Designing a nanobody against a barstar domain protein

An aspartate on a helix, flanked in sequence by a glutamate and a leucine, marks the site studied here. The target is a barstar (barnase inhibitor) domain-containing protein from Nocardiaceae, possibly just one domain of it, and the binder is a nanobody. Every complex is a computer model, and every binding outcome is a prediction drawn from such models.

Target sequence: MAPTPTFPRGLSLLVADARRTAGIEEDLRALRPVRHVRGRRMPTVAALFDEFAAALQFPYYFGRNKDAFDECLGELADTVGADAVVLVLDADRLLNEQPTELPWFAQAVGATDASLVLQVRPGGADAVVDRFAAVGVHLPRIADPGA

Starting nanobody: QVQLQESGGGLVQAGGSLRLSCAASERIDNFRAMGWFRQGPGKEREFAAAISRNFGLTYYADSVKGRFTISRDNDKNTVYLQMNSLKPDDTAVYYCAAGGANSSTSFRSPSSFDYWGQGTQVTVSS

Predicted structure:
Amino acid sequence: MAPTPTFPRGLSLLVADARRTAGIEEDLRALRPVRHVRGRRMPTVAALFDEFAAALQFPYYFGRNKDAFDECLGELADTVGADAVVLVLDADRLLNEQPTELPWFAQAVGATDASLVLQVRPGGADAVVDRFAAVGVHLPRIADPGA
Amino acid sequence: QVQLQESGGGLVQAGGSLRLSCAASERIDNFRAMGWFRQGPGKEREFAAAISRNFGLTYYADSVKGRFTISRDNDKNTVYLQMNSLKPDDTAVYYCAAGGANSSTSFRSPSSFDYWGQGTQVTVSS
């Protein structure tokens, strides 16, 4: 019997194609607050700020800088929910035009108590694992529900 | 008409265990989620646990987390609540609930569930 997947606090990895990802998102939304950000929309830090601000509804006065981003992430439990999940879709595409910014991103989101789930399609997992390992971050892999 | 029937309630000593069952009259994967609520003496009906449709993701109220386990058997159209380390405060009528296609943002509220069982009494004595 396959174990029931859990979504721990902090960073984790979900390897799933588009259909399975949609089913998992539907399941999560049935149980707890969910927001998603799209890795394909975040090739740079500037684009990442815009995508997160829209998806997480950062305040109108969000300053679009790293300190402001950290502050808004720190308020996620109050603004979205203490048990919220942020799903980062196509995380292998994240910061592709600014790869040297990944250490900053990993540190910023790794410090949060929220659940941040890095989703990749099959075939993209090694690249994402390698990128985060290079900055000292281990990504626990979310167990695949039933085969 | 969907029908939900709970069973497995009863009297148990503190520290003991019980397993509740909820049999549904149709496939349980027709619902976005199945869940258990409870209502203690003089209290509002409160959320205890839920399990989702596609992959069986679970969610628990803080007061039962680590002690209760929700599970399902789609072939038997049945949802279970395994209750361990029971406390007198767990004394309540336990209700099985099934959520329809509603896209409500609060799945811990009774209003997010369309179908309800009759309830089964659980009494935990000191």

Numbering runs sequentially along each chain, without an antibody scheme. The binder's CDR2 loop lies against the target helix carrying Glu26 and Asp27, while CDR3 meets the helix end and the nearby Asp83. Each step makes substitutions in the binder and is compared with the working design, the best so far.

Step 1. L57I, F107Y and R108E alter two loops. Leu57 in CDR2 rests against target Pro5, Phe7, Asp27 and Leu28; in CDR3, Phe107 covers target Arg29, Ala30 and Leu31, and Arg108 forms a salt bridge with Asp83. Predicted affinity falls sharply, and no reliable pose emerges. Charge repulsion from Asp83 is a plausible cause, but the three effects cannot be separated.

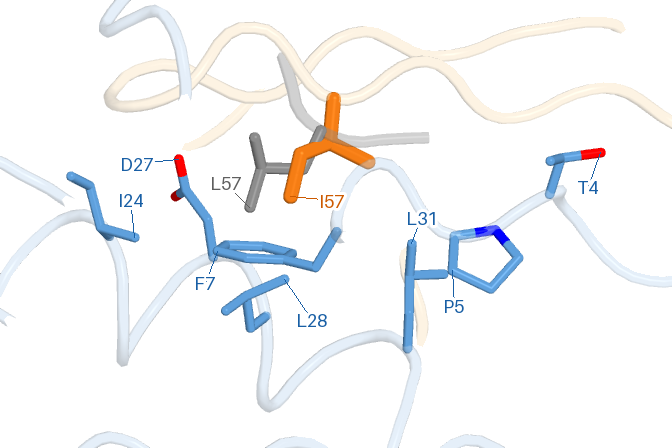
L57I near target Pro5, Phe7, Asp27 and Leu28, with the old side chain gray, the new one orange and target residues blue. Here and below, any dashes link polar atoms that lie close in one sampled model; a bond that most other predictions lack is treated as absent in the text.

Step 2. S52K, R53E and G56T all lie in CDR2. Ser52 hydrogen-bonds to target Asp27 and touches Leu31, Arg53 pairs with target Glu26, and Gly56 grazes target Thr4 and Asp27. The variant underperforms badly in silico, with no dependable placement. Lysine may crowd a small space, and glutamate may repel the acidic helix face.

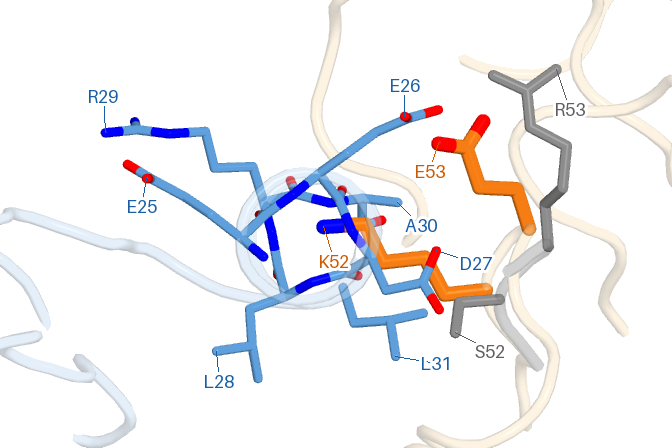
S52K and R53E overlaid on the earlier pose, with target Glu26, Asp27 and Leu31.

Step 3. R53S, F107Q and R108E replace the binder's partners for target Glu26, Arg29 to Leu31, and Asp83, respectively. Predicted binding is reduced. Gln107 hydrogen-bonds to the backbone of target Arg29 and Arg32, but Ser53 only brushes Asp27, and Glu108 puts a negative charge beside Asp83. Binder Asn54 also loses its bonds to Gly23 and Glu26. The lost salt bridges probably outweigh the gains.

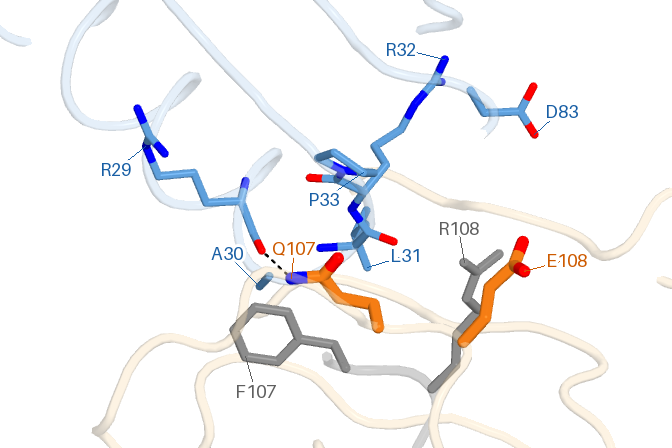
F107Q and R108E with target Arg29 to Pro33 and Asp83.

Step 4. F55Y adds a hydroxyl to a CDR2 ring that lies against target Arg20, Gly23, Ile24 and Pro145, while its backbone bonds to Asp27. This is predicted to impair binding severely. The model finds no convincing pose, and the contacts do not explain so large a response to so small a change.

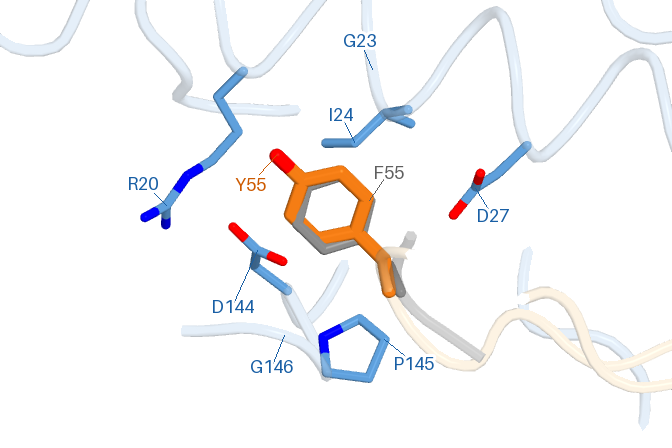
F55Y among target Arg20, Gly23, Ile24 and Pro145.

Step 5. S52D, Y59L and F107R replace the serine bonded to target Asp27, the ring over Arg29 to Leu31, and CDR2's Tyr59, which contacts target Leu31 and Arg32 and hydrogen-bonds to Asp83. Predicted affinity falls steeply, leaving the pose uncertain. An acid beside Asp27 and the removal of two aromatic rings could each contribute.

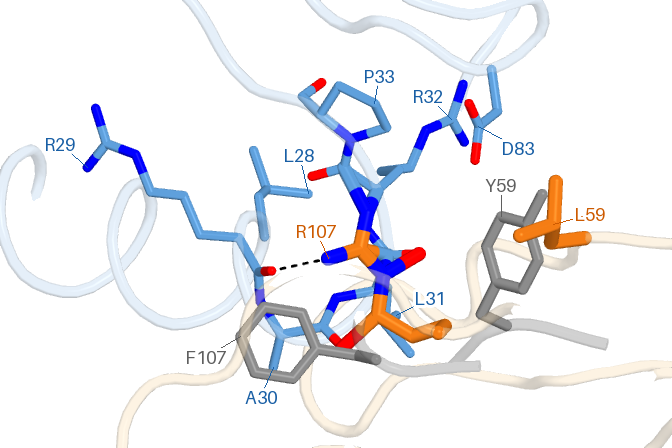
F107R and Y59L with target Arg29 to Pro33 and Asp83.

Step 6. L57P changes only the leucine nestled among target Pro5, Phe7, Asp27 and Leu28. Predicted binding is greatly reduced, with no trustworthy complex. Proline has less reach and restricts the backbone, so it may both vacate this largely nonpolar patch and distort CDR2.

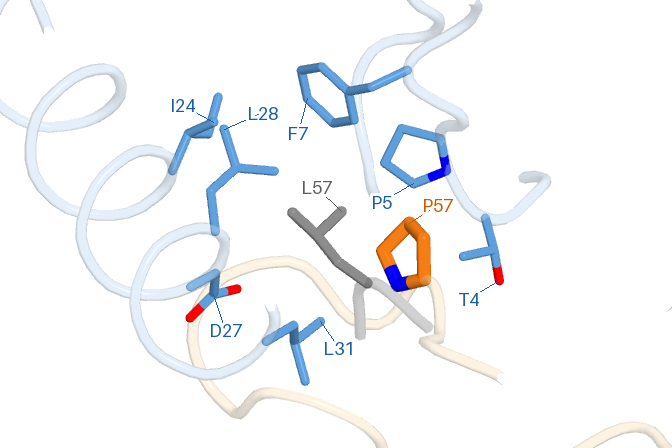
L57P overlaid on the earlier pose, with target Pro5, Phe7, Asp27 and Leu28.

Step 7. F55R, Y59R and F107N exchange three rings, which lie on target Ile24 and Pro145, on Leu31 and Arg32, and on Arg29 to Leu31, respectively. The variant underperforms by a wide margin in silico and has no settled pose. Polar replacements probably cover these surfaces poorly, though no single substitution can be blamed.

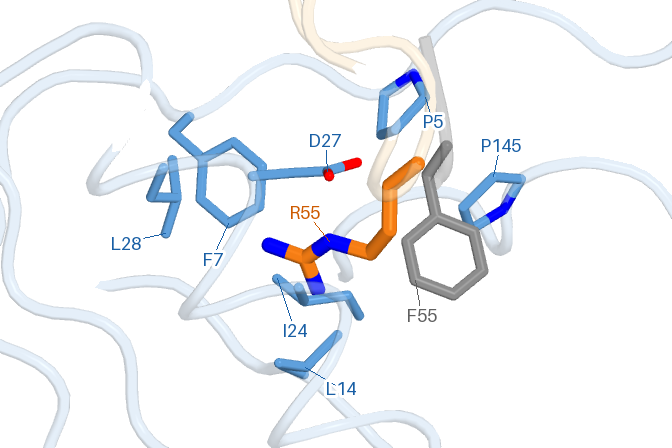
F55R overlaid on the earlier pose, with target Phe7, Ile24, Asp27 and Pro145.

Step 8. S52H puts an imidazole ring where serine sits against target Asp27 and Leu31. Predicted affinity falls heavily, and the binder cannot be placed reliably. Histidine can form hydrogen bonds too, so bulk is the likelier problem, consistent with the lysine and aspartate variants.

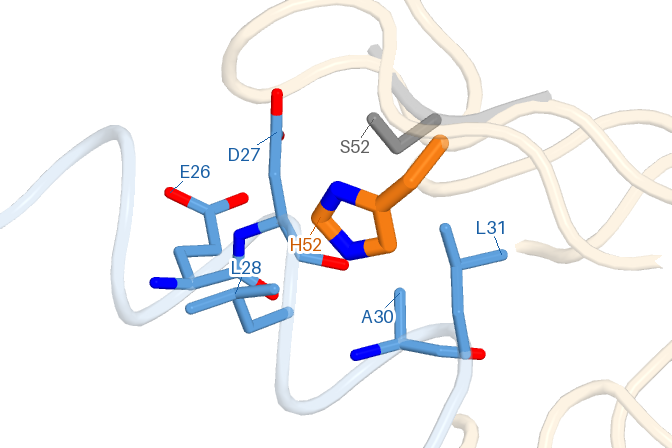
S52H overlaid on the earlier pose, with target Asp27, Ala30 and Leu31.

Step 9. S106L replaces a CDR3 serine that makes no lasting target contact. Predicted affinity rises sharply, and this becomes the working design. Leu106 reaches target Leu31, Arg32 and Pro33. Its neighbor Phe107 gives up contact with Leu31 but gains a backbone-to-backbone hydrogen bond with Ala30. The leucine probably buries nonpolar surface, including the hydrocarbon part of the arginine, and steadies CDR3 at the helix end.

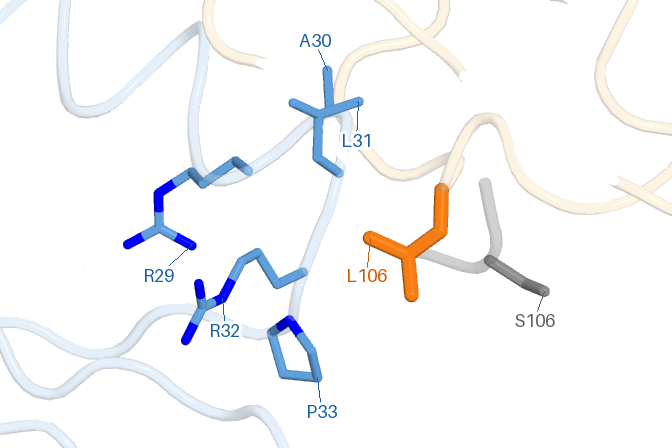
S106L beside target Leu31, Arg32 and Pro33.

Step 10. S52A, F55Y and T105G replace the serine bonded to target Asp27, the ring between Arg20 and Pro145, and a CDR3 threonine that skims Arg29 and Ala30. The variant outperforms the working design in silico, and all three substitutions are carried forward. Ala52 loses the hydrogen bond but still touches Asp27 and Leu31, while Tyr55 and Gly105 keep their predecessors' contacts. Binder Gly56 gains a backbone bond to Asp27, and binder Arg32 in CDR1 now leans on Glu26. CDR2 may sit more snugly, but credit cannot be assigned. Compared with step 4, the result shows that tolerance of F55Y depends on its background.

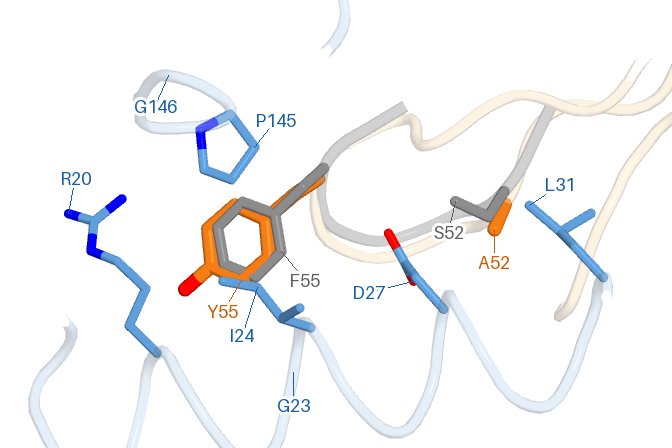
F55Y and S52A with target Arg20, Ile24, Asp27, Leu31 and Pro145.

Step 11. R53Y, Y55L and G105V alter the arginine paired with target Glu26, the ring on Ile24 and Pro145, and the glycine at the fringe of Arg29 and Ala30. Together they are predicted to impair binding strongly, and no credible pose remains. The missing charge, the missing ring or a stiffer CDR3 could be responsible.

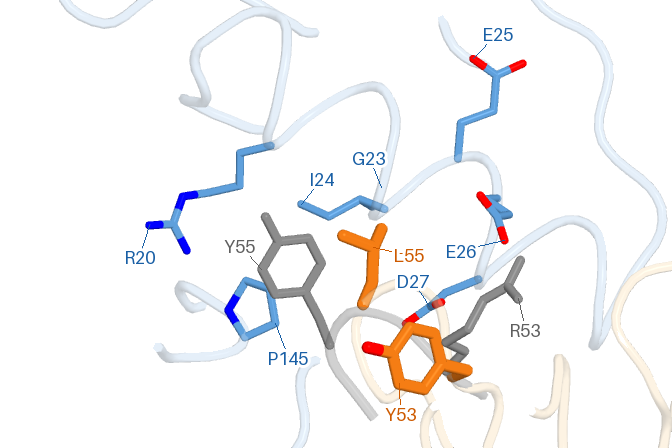
Y55L and R53Y overlaid on the earlier pose, with target Ile24, Glu26 and Pro145.

Step 12. M34V shortens a CDR1 residue that has no persistent contact with the target. Predicted binding is essentially unchanged, so the working design stays. Valine makes no contact either, which probably explains the indifference.

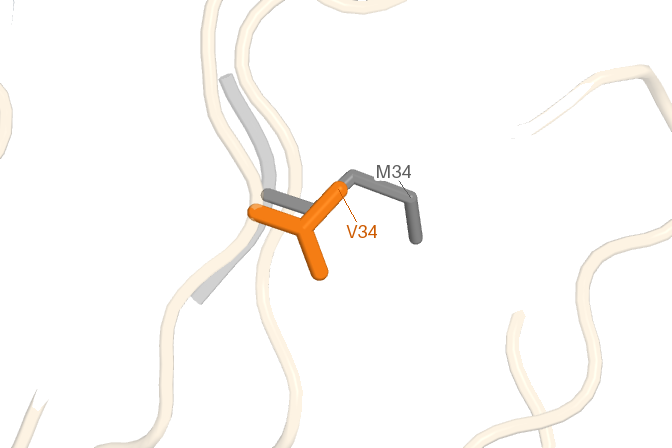
M34V, with no target residue near enough to draw.

Step 13. G100S adds a small side chain at a CDR3 position without regular target contact. Predicted affinity holds about level, and the substitution is not kept. Ser100 also stays clear of the target, and a little extra contact between binder Tyr59 and Asp83 seems to matter little.

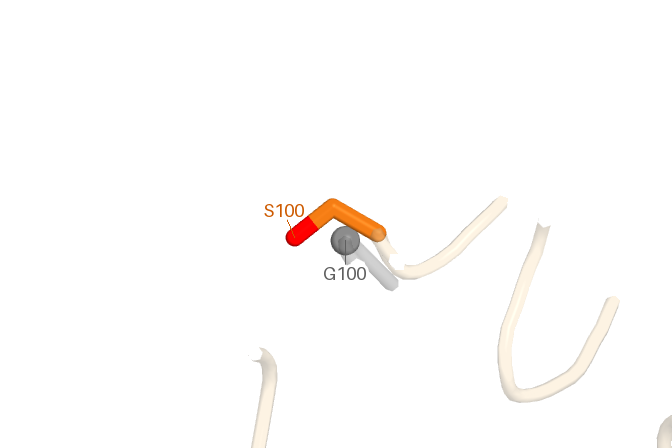
G100S, with no target residue within drawing range.

Step 14. Y59W enlarges the ring that lies on target Leu31 and Arg32 and hydrogen-bonds to Asp83. Predicted binding is drastically reduced, with no reliable pose. Tryptophan is wider and lacks the terminal hydroxyl, so it may neither fit the space nor reach the aspartate.

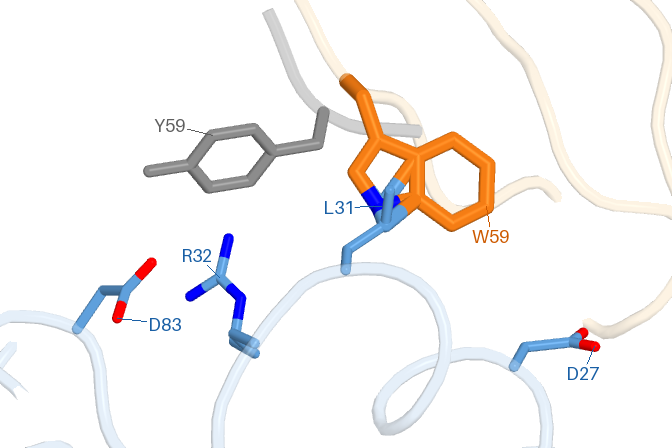
Y59W with target Leu31, Arg32 and Asp83.

Step 15. T58V swaps a hydroxyl for a methyl on a CDR2 residue in glancing contact with target Thr4 and Leu31. The variant performs about equally in silico and is set aside. Val58 rests on Thr4, and binder Tyr59 adds contact with Asp83, but these gains are probably too small to count.

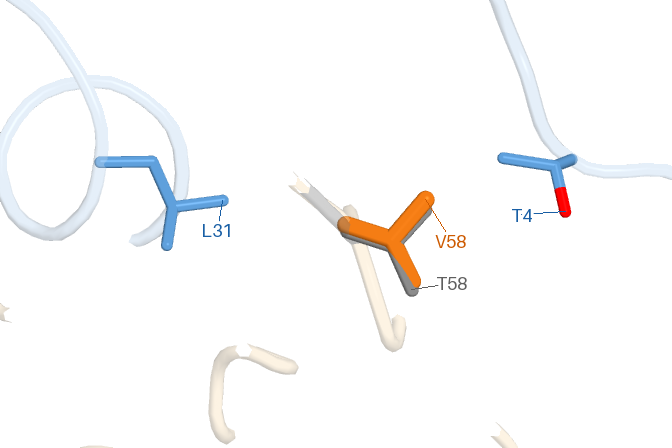
T58V near target Thr4 and Leu31.

Step 16. S109D introduces an acid in CDR3, where serine makes no sustained target contact. Predicted binding stays much the same, and the working design stands. Asp109 remains off the interface. Binder Arg108 loses a hydrogen bond to the Leu31 backbone, apparently at little cost.

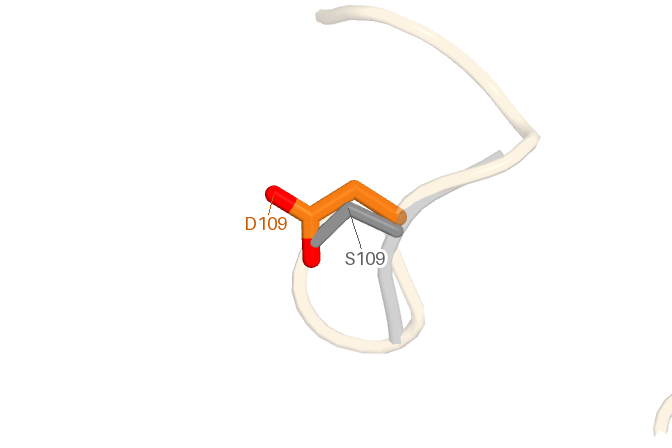
S109D, with no target residue close enough to show.

Step 17. R53L, on its own, removes the charge that pairs with target Glu26. Predicted affinity falls a long way. Leu53 merely grazes Asp27, binder Arg32 loses its own salt bridge to Glu26, and binder Asn54 no longer rests on Gly23. Arg53 therefore seems to support a wider polar network, which fits the losses in every variant that replaces it.

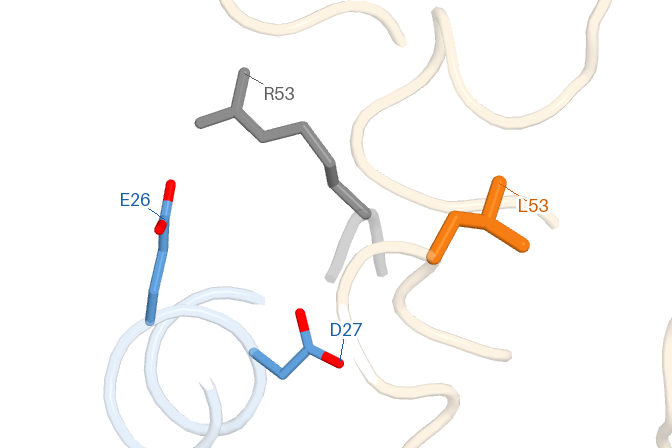
R53L beside target Glu26 and Asp27.

Step 18. Y59N puts a short amide in place of the ring spanning target Leu31, Arg32 and Asp83. This is predicted to impair binding. Asn59 touches Leu31 and hydrogen-bonds to its backbone, while binder Arg108 loses its bond there. Asparagine reaches neither target Arg32 nor Asp83, suggesting, with step 14, that tyrosine's length and shape both matter.

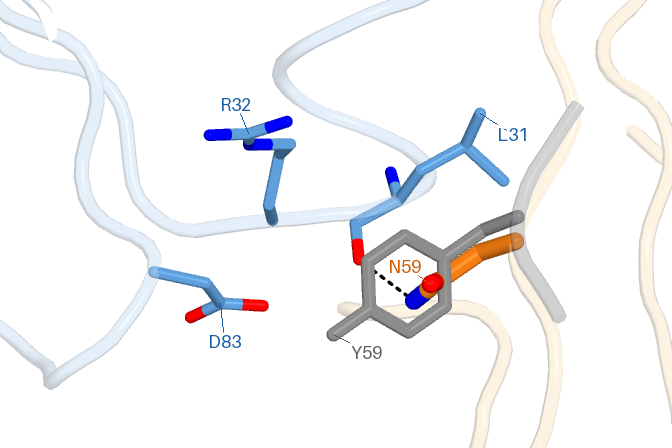
Y59N with target Leu31, Arg32 and Asp83.

The best design overall comes from step 10 and carries S52A, F55Y, T105G and S106L. It far outperforms the starting nanobody in silico, and its interface is modeled with confidence.

Final sequence: QVQLQESGGGLVQAGGSLRLSCAASERIDNFRAMGWFRQGPGKEREFAAAIARNYGLTYYADSVKGRFTISRDNDKNTVYLQMNSLKPDDTAVYYCAAGGANSSGLFRSPSSFDYWGQGTQVTVSS

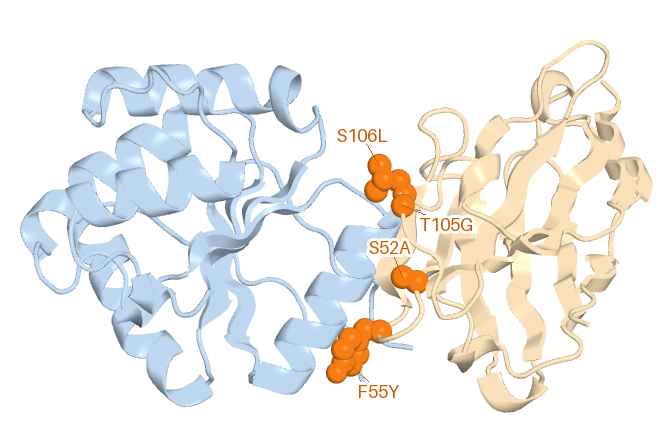
The final complex, with the target pale blue, the binder pale orange and side chains that differ from the start as orange spheres.

For this target, the predictions favor a CDR2 fitted closely to the acidic helix face. Binder Arg53, joined by binder Arg32, supplies positive charge for target Glu26, while Asn54 and the backbone of positions 54 to 56 hydrogen-bond to target Asp27. Position 52 suits a small residue, alanine or serine. An aromatic ring at 55 covers target Ile24 and Pro145, with tyrosine tolerated only alongside other substitutions, and leucine at 57 fills the patch by target Phe7 and Leu28.

At the helix end, the predictions favor tyrosine at 59 to span target Leu31 and Asp83, and above all leucine at 106, the clearest single gain. Phe107 on target Ala30 and Arg108 opposite Asp83 look worth keeping, although they are only ever changed in combination. The models argue against bulk at 52, loss of charge at 53, proline at 57, tryptophan or asparagine at 59 and, less certainly, acids facing the target's carboxylates. The substitutions tried at 34, 58, 100 and 109 make little predicted difference.